Q: The target is a bacterial cupin type-2 domain-containing protein, with this sequence: MNVKFEHDPKVIAREGMMFKLEDGLEYPETKNVPGLPAGTGKRRMIACPPTGARLVGVHAGTLKPGEETVLHSHPLSEEVIVFVKGTGEITLGNKVHEFKPGYVLYAPPGVPHGKIRVTGNEEVLAIGTQAPADTRMYRIAGYDF

The starting design is a 63-residue minibinder: GEKEFEEMVEEIRELLEEGDFDSALEVFQEMLRKSGEIPPKKFNKHLTEVEDLWAEALKKKNQ

Predicted structure:
């Protein structure tokens, strides 16, 4: 059972939930895991198997100017990333792409993505959905699912 | 039921051992389509098994 998640995942699985970002599970400062992002500030796991979702894993993350994420891939999952706030650059495959609010990135299974860099003065907020959830992060964080 | 999922995981293992990642992915996607047929915790167990098999196969391929 996950510490600090104040909702019942079985109820969520049956009835659903409207998440605010603070309702999600905090991803604590992390050890480096091959193929997964290193700790990059606050990351919240919102609708995901530990919180009652059946298949999808939804994460929200913030990145301040001067911070950078690592390149990674999900061999079994596709991922859609919606950029909500801020401007920056992200690597997809072997190409660098600019993003701003309203941009959407699609990464097929196995396609590397990451190395997010903030290019403006505003903190970047991005929301990613994996299908299926890549459970490695939940296992490393010790969440039940 | 769950025996079918065990069979799919074993088929994935065999295909990965042969280096046939494309066929293994097709079986895995069929497993996903059937995920609602068993309880979530049981499905998640099979999902993590496949994740681990895949990680090992990729490590071997890159050696």
């Amino acid at each position: 059972m996950n510490v600090k998640f104040e909702h019942d995942p079985k109820v969520i699985a049956r009835e659903g939930m409207m998440f605010k970002l603070e309702d999600g599970l905090e991803y604590p400062e992390t050890k480096n895991v091959p193929g997964l992002p290193a700790g990059t500030g606050k990351r919240r796991m919102i609708a995901c198997p530990p919180t009652g979702a059946r298949l999808v894993g939804v994460h929200a993350g913030t990145l301040k100017p001067g911070e950078e994420t690592v390149l990674h891939s999900h061999p079994l999952s596709e991922e859609v990333i919606v950029f909500v706030k801020g401007t920056g650059e992200i690597t997809l495959g072997n190409k660098v792409h600019e993003f701003k609010p309203g941009y959407v990135l699609y990464a097929p299974p196995g396609v590397p993505h990451g190395k997010i860099r903030v290019t403006g003065n505003e903190e970047v907020l991005a929301i990613g959905t994996q299908a299926p959830a890549d459970t490695r992060m939940y296992r490393i964080a010790g969440y039940d699912f | 039921g769950e025996k079918e999922f065990e069979e799919m995981v074993e088929e994935i293992r065999e295909l990965l051992e042969e280096g046939d990642f494309d066929s293994a992915l097709e079986v895995f996607q069929e497993m996903l389509r059937k995920s609602g047929e068993i309880p979530p915790k049981k499905f998640n167990k099979h999902l993590t098994e496949v994740e681990d098999l895949w990680a090992e196969a990729l490590k071997k391929k890159n050696q």

Where do the two meet?

A: The target offers a mix of loops and short helices. Its Leu55, Pro75, Leu76, Pro132 and Phe145 supply nonpolar surface, among charged and polar residues such as Arg54, Asp134, Thr135, Arg139 and Asp144. The binder covers this site with its second and third helices and the loop between them. All structures and effects on binding described here are computed predictions, not laboratory measurements.

Q: Each round starts from the baseline, the best design so far. In the first, does changing the binder's Phe43 to Ala make it less effective?

A: Yes, it is predicted to be less effective. Phe43, in the third helix, rests against the target's Leu55, whereas alanine makes no lasting contact. Its methyl group is probably too short to reach the leucine. Phe43 stays.

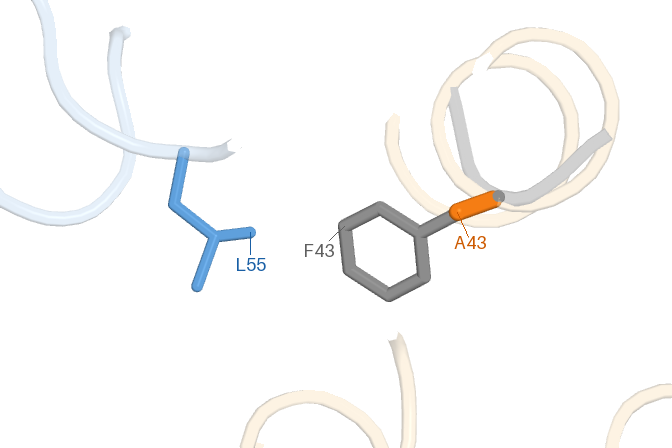
Phe43 to Ala beside the target's Leu55, with the old side chain in gray, the new one in orange and target residues in blue. Throughout, dashed lines are the polar contacts of just the one model drawn; the text follows the consensus of the predictions, so the two can differ.

Q: Is Asn44 to His predicted to strengthen or weaken binding?

A: It is predicted to strengthen it. In the third helix, Asn44 lies against the target's Phe145. Histidine keeps that contact, extends to Pro49 and Arg54, and hydrogen-bonds to the backbone of Arg54. A flat ring with polar nitrogens seems to suit a spot offering both packing surface and exposed backbone. His44 enters the baseline.

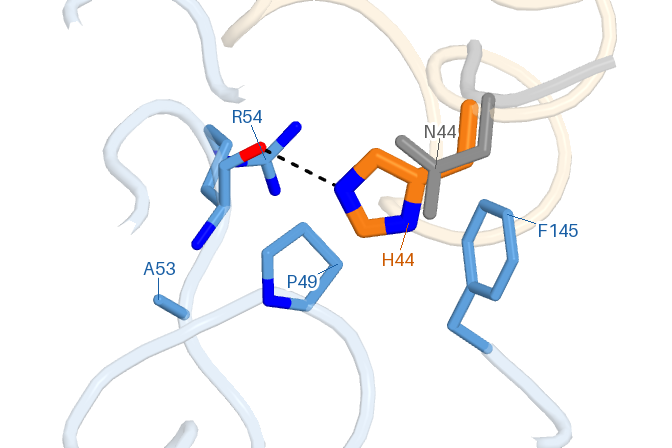
Asn44 to His, with the target's Pro49, Ala53, Arg54 and Phe145.

Q: Is Asp52 to Arg, further along that helix, expected to enhance or reduce affinity?

A: It is expected to reduce it. Asp52 forms a salt bridge with the target's Arg139, and the new arginine finds no stable partner. Putting a positive charge beside another probably turns attraction into repulsion. The baseline keeps Asp52.

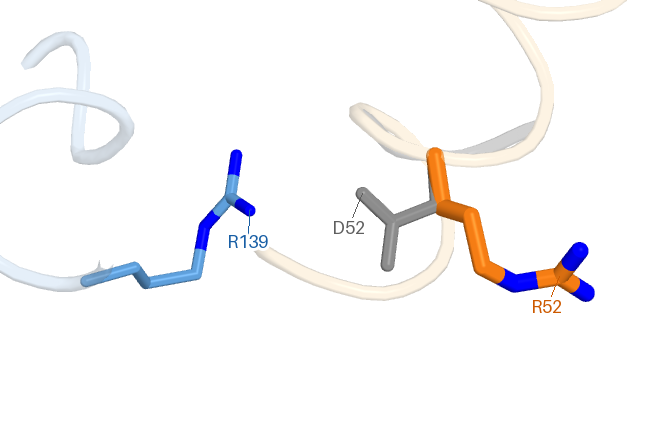
Asp52 to Arg, with the target's Arg139.

Q: How does a variant combining Leu32 to Trp, Lys41 to Pro and Phe43 to Asn fare against the baseline?

A: It fares worse in the prediction. In the second helix, Trp32 extends leucine's contact with the target's Pro132 to Leu55 and Ala131. But Pro41 gives up the salt bridge to Asp144, Asn43 leaves Leu55 and only grazes Phe145, and the backbone of the binder's Ser35 loses its hydrogen bond to Arg54. The losses plausibly outweigh the extra packing, though their shares cannot be separated. None of the substitutions is kept.

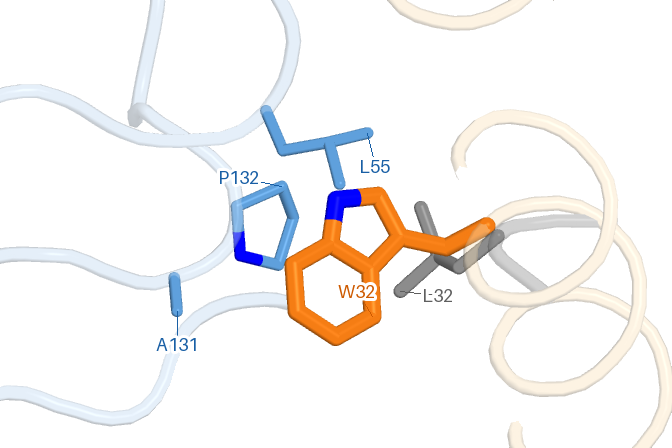
Leu32 to Trp, with the target's Leu55, Ala131 and Pro132.

Q: Do Leu25 to Gln, Lys41 to Tyr and Glu51 to Asp together make the binder less effective?

A: Yes, according to the model. Position 25, in the second helix, only brushes the target's Leu76 either way. Tyr41 loses the salt bridge to Asp144. Asp51, shorter than glutamate, still hydrogen-bonds to Thr135 and still sits near the like-charged Asp134, but loses its packing against Thr135 and its salt bridge to Arg139. The binder's Thr48 also slips off Phe145. The missing charge pairs are a likely cause, and the baseline stands.

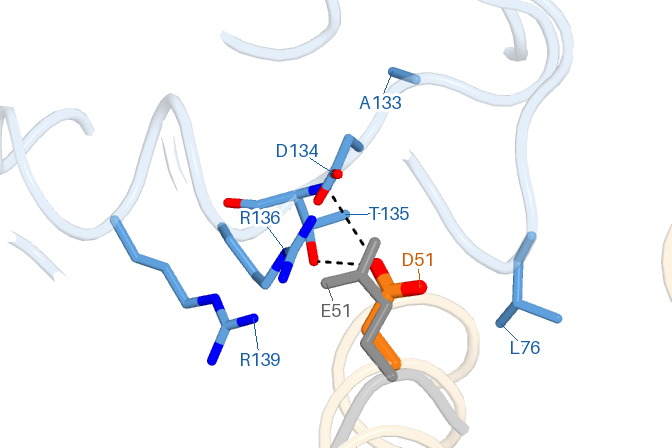
Glu51 to Asp, with target residues including Asp134, Thr135 and Arg139.

Q: Is Ile38 to Val predicted to strengthen or weaken binding?

A: Neither; predicted binding stays about the same. This loop residue hydrogen-bonds to the target's Arg54 through its own backbone, which valine does too. That probably explains why a smaller side chain matters little. Ile38 remains.

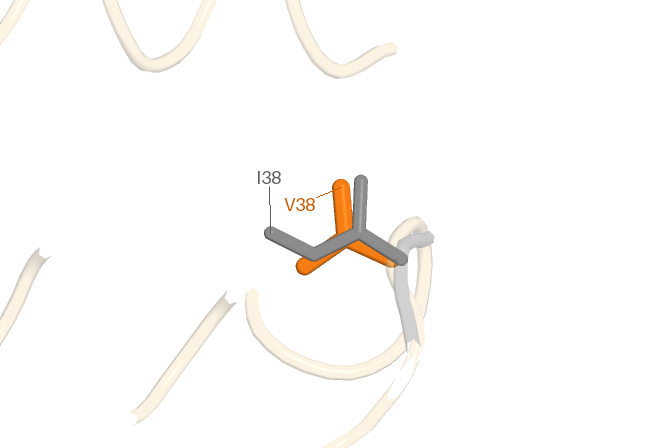
Ile38 to Val, with no target residue close enough to be drawn.

Q: Is Pro40 to Arg expected to enhance or reduce affinity?

A: It is expected to enhance it. At the start of the third helix, Pro40 touches only the target's Arg54. Arginine also lies along Ala13 and Gly52 and hydrogen-bonds to the backbone of Pro49. Its long stem and hydrogen-donating tip appear to reach groups that proline cannot. Elsewhere, the binder's Lys41 gains contact with Phe145, and its Trp54 with Pro75. Arg40 joins His44 in the baseline.

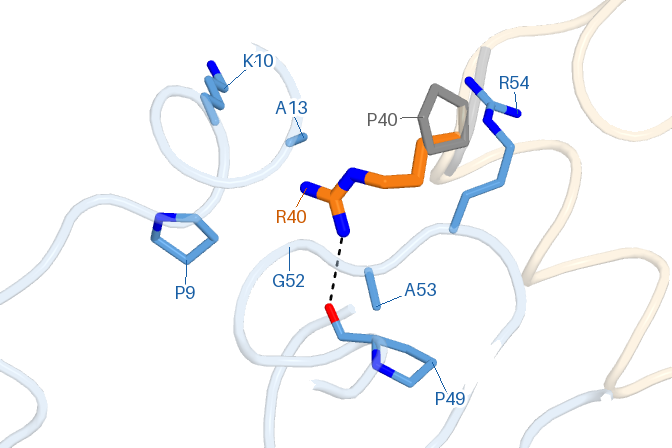
Pro40 to Arg, with target residues including Ala13, Pro49, Gly52 and Arg54.

Q: How do Phe28 to Arg, Leu32 to Phe and Glu51 to Asp fare as a set?

A: They fare far worse in the prediction. In the second helix, Arg28 stays on the target's Leu76 and hydrogen-bonds to its backbone, but leaves Pro132, which Phe32 touches just as leucine does. Asp51 retains only Leu76, losing its hold on Thr135 and Arg139. The binder's Thr48 gains a hydrogen bond to Thr135 but leaves Phe145, while Arg40 leaves Ala13 and Leu47 leaves Thr135. The interface appears to loosen broadly, with no single substitution identifiable as the cause. The set is dropped.

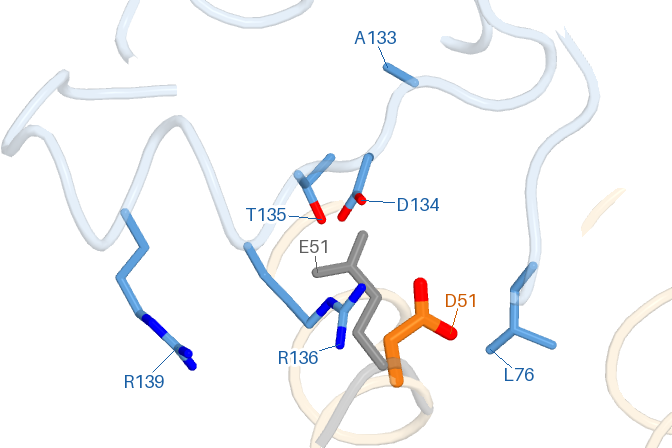
Glu51 to Asp, with target residues including Leu76, Thr135 and Arg139.

Q: Do Phe43 to Leu, Thr48 to Asn and Glu51 to Arg, all in the third helix, make the binder less effective?

A: Yes, it is predicted to be much less effective. Leu43 only skims the target's Arg54 and Leu55. Asn48 hydrogen-bonds to Thr135 and stays on Arg139, but leaves Phe145. Arg51 hydrogen-bonds to Thr135 and the Ala133 backbone, yet cannot pair with Arg139. The binder's Leu47 also comes away from Pro132 and Thr135, and its Trp54 from Pro75. The new hydrogen bonds apparently cannot offset the lost packing and salt bridge, so the baseline is unchanged.

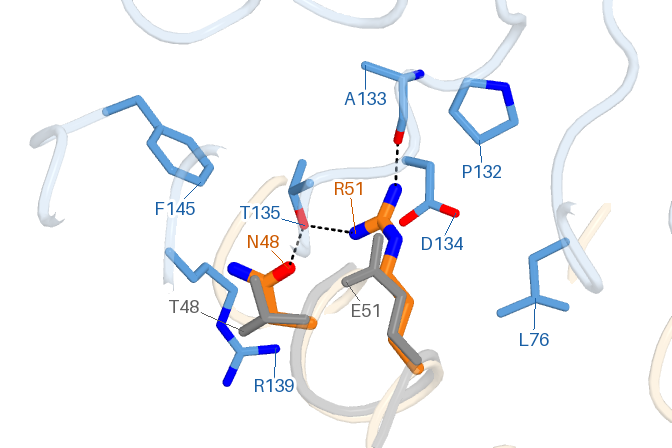
Glu51 to Arg and Thr48 to Asn, with target residues including Ala133, Thr135, Arg139 and Phe145.

Q: Is Arg40 to Tyr predicted to strengthen or weaken binding?

A: It is predicted to weaken it. Tyrosine covers the target's Ala13, Gly52 and Arg54 as arginine does, but lacks the hydrogen bond to the Pro49 backbone. The binder's Glu51 also loses touch with Leu76. This suggests that arginine contributes more than bulk, and it stays.

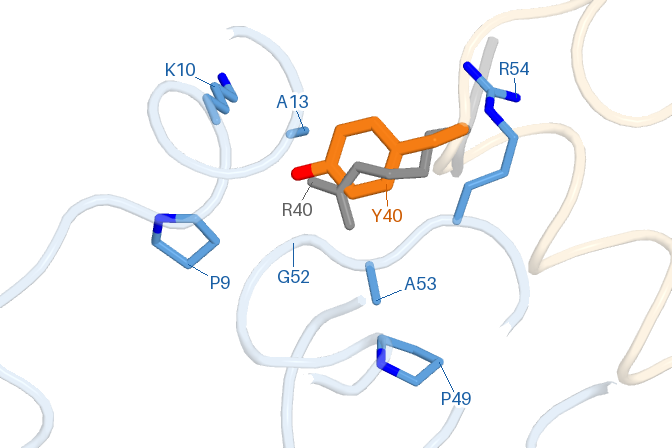
Arg40 to Tyr, with target residues including Ala13, Pro49, Gly52 and Arg54.

Q: Is Thr48 to Leu expected to enhance or reduce affinity?

A: It is expected to reduce it. Thr48 nestles among the target's Thr135, Arg139 and Phe145, and leucine keeps the last two but loses Thr135. A compact side chain with a hydroxyl may fit this partly polar spot better than a larger, greasy one. Thr48 is retained.

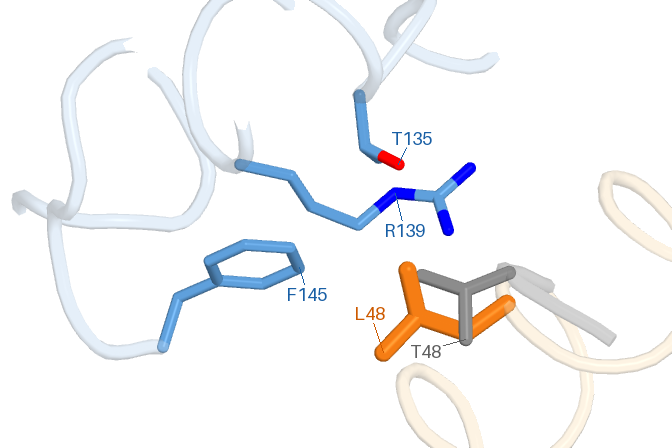
Thr48 to Leu, with the target's Thr135, Arg139 and Phe145.

Q: How does Arg40 to Phe compare with the baseline?

A: It fares far worse in the prediction. Like tyrosine, phenylalanine lies against the target's Ala13, Gly52 and Arg54 without bonding to the Pro49 backbone, again pointing to the value of arginine's tip. The contacts do not explain why this ring costs more than tyrosine's. Arg40 stays.

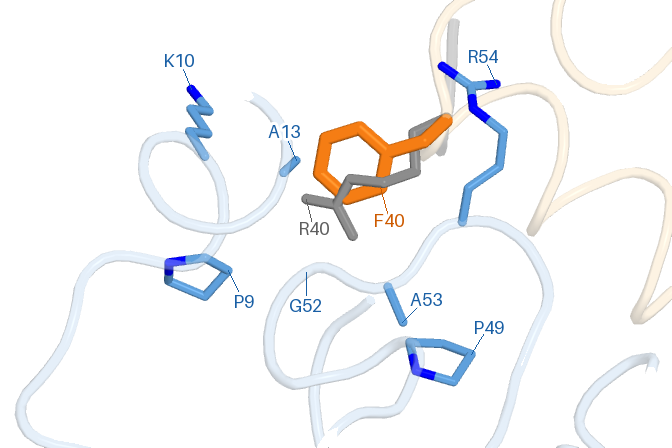
Arg40 to Phe, with target residues including Ala13, Pro49, Gly52 and Arg54.

Q: Do Phe28 to Tyr, Pro39 to Asp and Thr48 to Tyr make the binder less effective?

A: Yes, in the model they do. Tyr28 keeps the target's Leu76 and hydrogen-bonds to its backbone, but loses Pro132. Loop position 39 hardly reaches Arg54 with either residue. Tyr48 holds only Arg139, giving up Thr135 and Phe145, and the binder's Trp54 leaves Pro75. This fits a preference for a small residue at 48, though the other substitutions may contribute. None is carried forward.

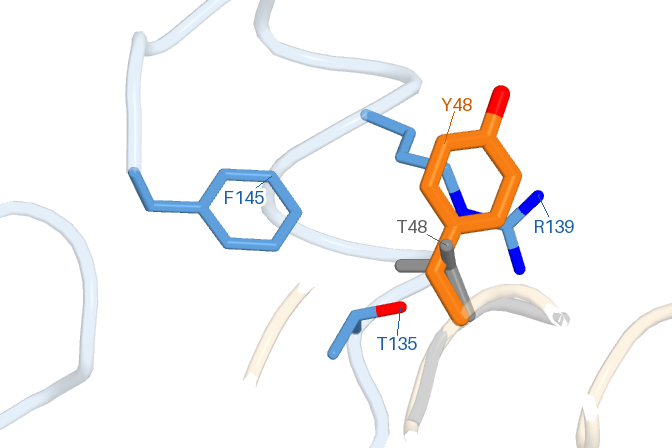
Thr48 to Tyr, with the target's Thr135, Arg139 and Phe145.

Q: Is Arg40 to Glu predicted to strengthen or weaken binding?

A: It is predicted to weaken it. Glutamate touches only the target's Arg54, with no salt bridge despite their opposite charges. It is shorter than arginine, and its carboxylate cannot donate a hydrogen bond to the Pro49 backbone, which may explain the decline. The binder's Lys41 also leaves Phe145, and its Trp54 leaves Pro75. The baseline keeps Arg40.

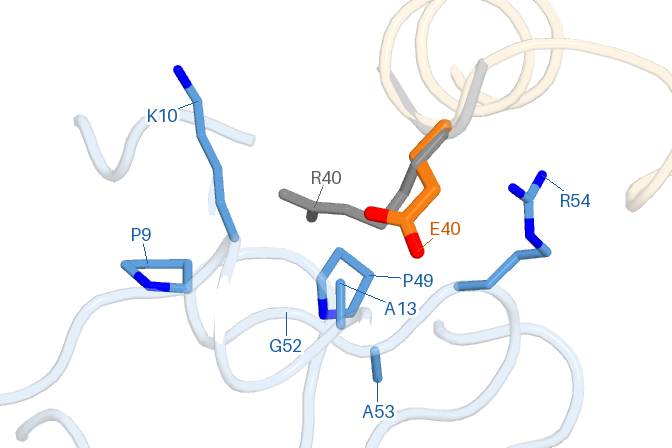
Arg40 to Glu, with target residues including Ala13, Pro49, Gly52 and Arg54.

Q: Are Gly36 to Arg, Glu51 to Gln and Asp52 to Glu together expected to enhance or reduce affinity?

A: They are expected to enhance it. Position 36, at the end of the second helix, only grazes the target's Arg54 before and after. Gln51 keeps the hydrogen bonds to Thr135, adds one to the Ala133 backbone, and settles against Asp134 and Arg136 instead of Leu76. Glu52 also rests on Arg136. Both positions give up their salt bridges to Arg139, but the binder's Thr48 now hydrogen-bonds to Arg139 and Thr135, and the His44 backbone to Arg139. Thr48 does lose Phe145, and the binder's Trp54 loses Pro75.

A plausible reading is that glutamine keeps glutamate's reach while removing the repulsion from Asp134, although no round tests it alone. All three substitutions enter the baseline.

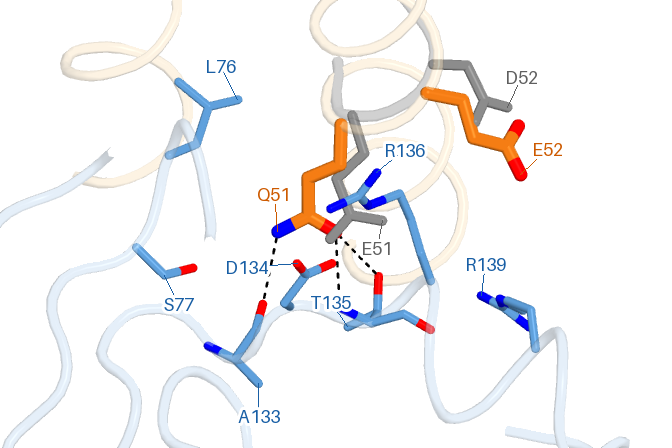
Glu51 to Gln and Asp52 to Glu, with target residues including Ala133, Asp134, Thr135, Arg136 and Arg139.

Q: How does Ser23 to Ala fare against the baseline?

A: It fares about equally in the prediction. Neither residue at this position in the second helix makes lasting contact with the target, so a small change there plausibly matters little. Ser23 remains.

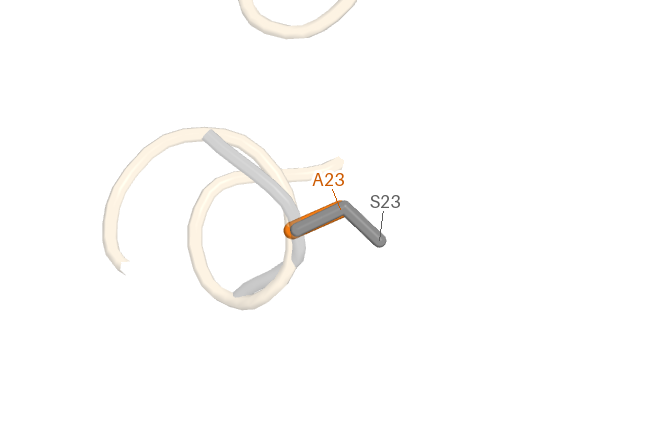
Ser23 to Ala, with no target residue close enough to be drawn.

Q: Which design comes out best overall?

A: The one carrying Gly36 to Arg, Pro40 to Arg, Asn44 to His, Glu51 to Gln and Asp52 to Glu. It is predicted to bind far better than the starting design, and its interface is modelled with confidence. Its sequence is: GEKEFEEMVEEIRELLEEGDFDSALEVFQEMLRKSREIPRKKFHKHLTEVQELWAEALKKKNQ

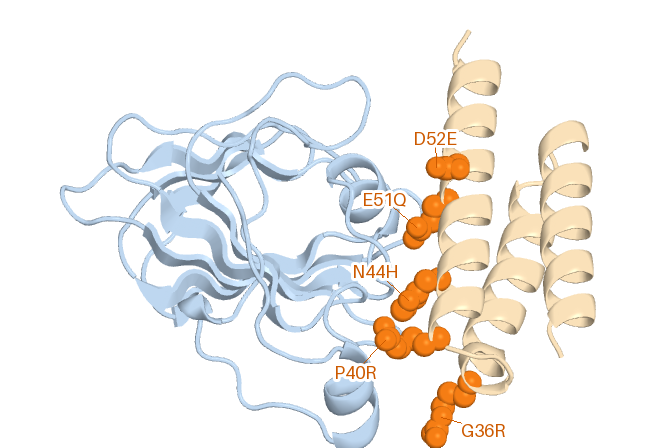
The final complex, with the target in pale blue, the binder in pale orange and side chains that differ from the start as orange spheres.

Q: What does this target want from a binder?

A: The predictions favor a third helix that combines packing with hydrogen bonds to the target's backbone. Position 40 does best with arginine, long enough to donate to Pro49, and position 44 with histidine, which lies against Phe145 and bonds to Ala53 and Arg54. Position 43 favors a large nonpolar ring on Leu55, and position 48 a compact, polar threonine beside Thr135 and Arg139. Gln51 and Glu52 suit the stretch from Ala133 to Arg136, though they are supported only as a set with Arg36. Lys41's pairing with Asp144 looks worth keeping, also on evidence from combined substitutions.

Around these, the binder's Phe28, Leu32, Leu47, Trp54 and Leu58 cover the target's Pro75, Leu76 and Pro132, while the backbone at 35 and 38 holds Arg54.

The predictions disfavor aromatic or acidic residues at 40, alanine at 43, leucine at 48 and arginine at 52. Less certainly, they argue against tyrosine at 48 and against aspartate or arginine at 51.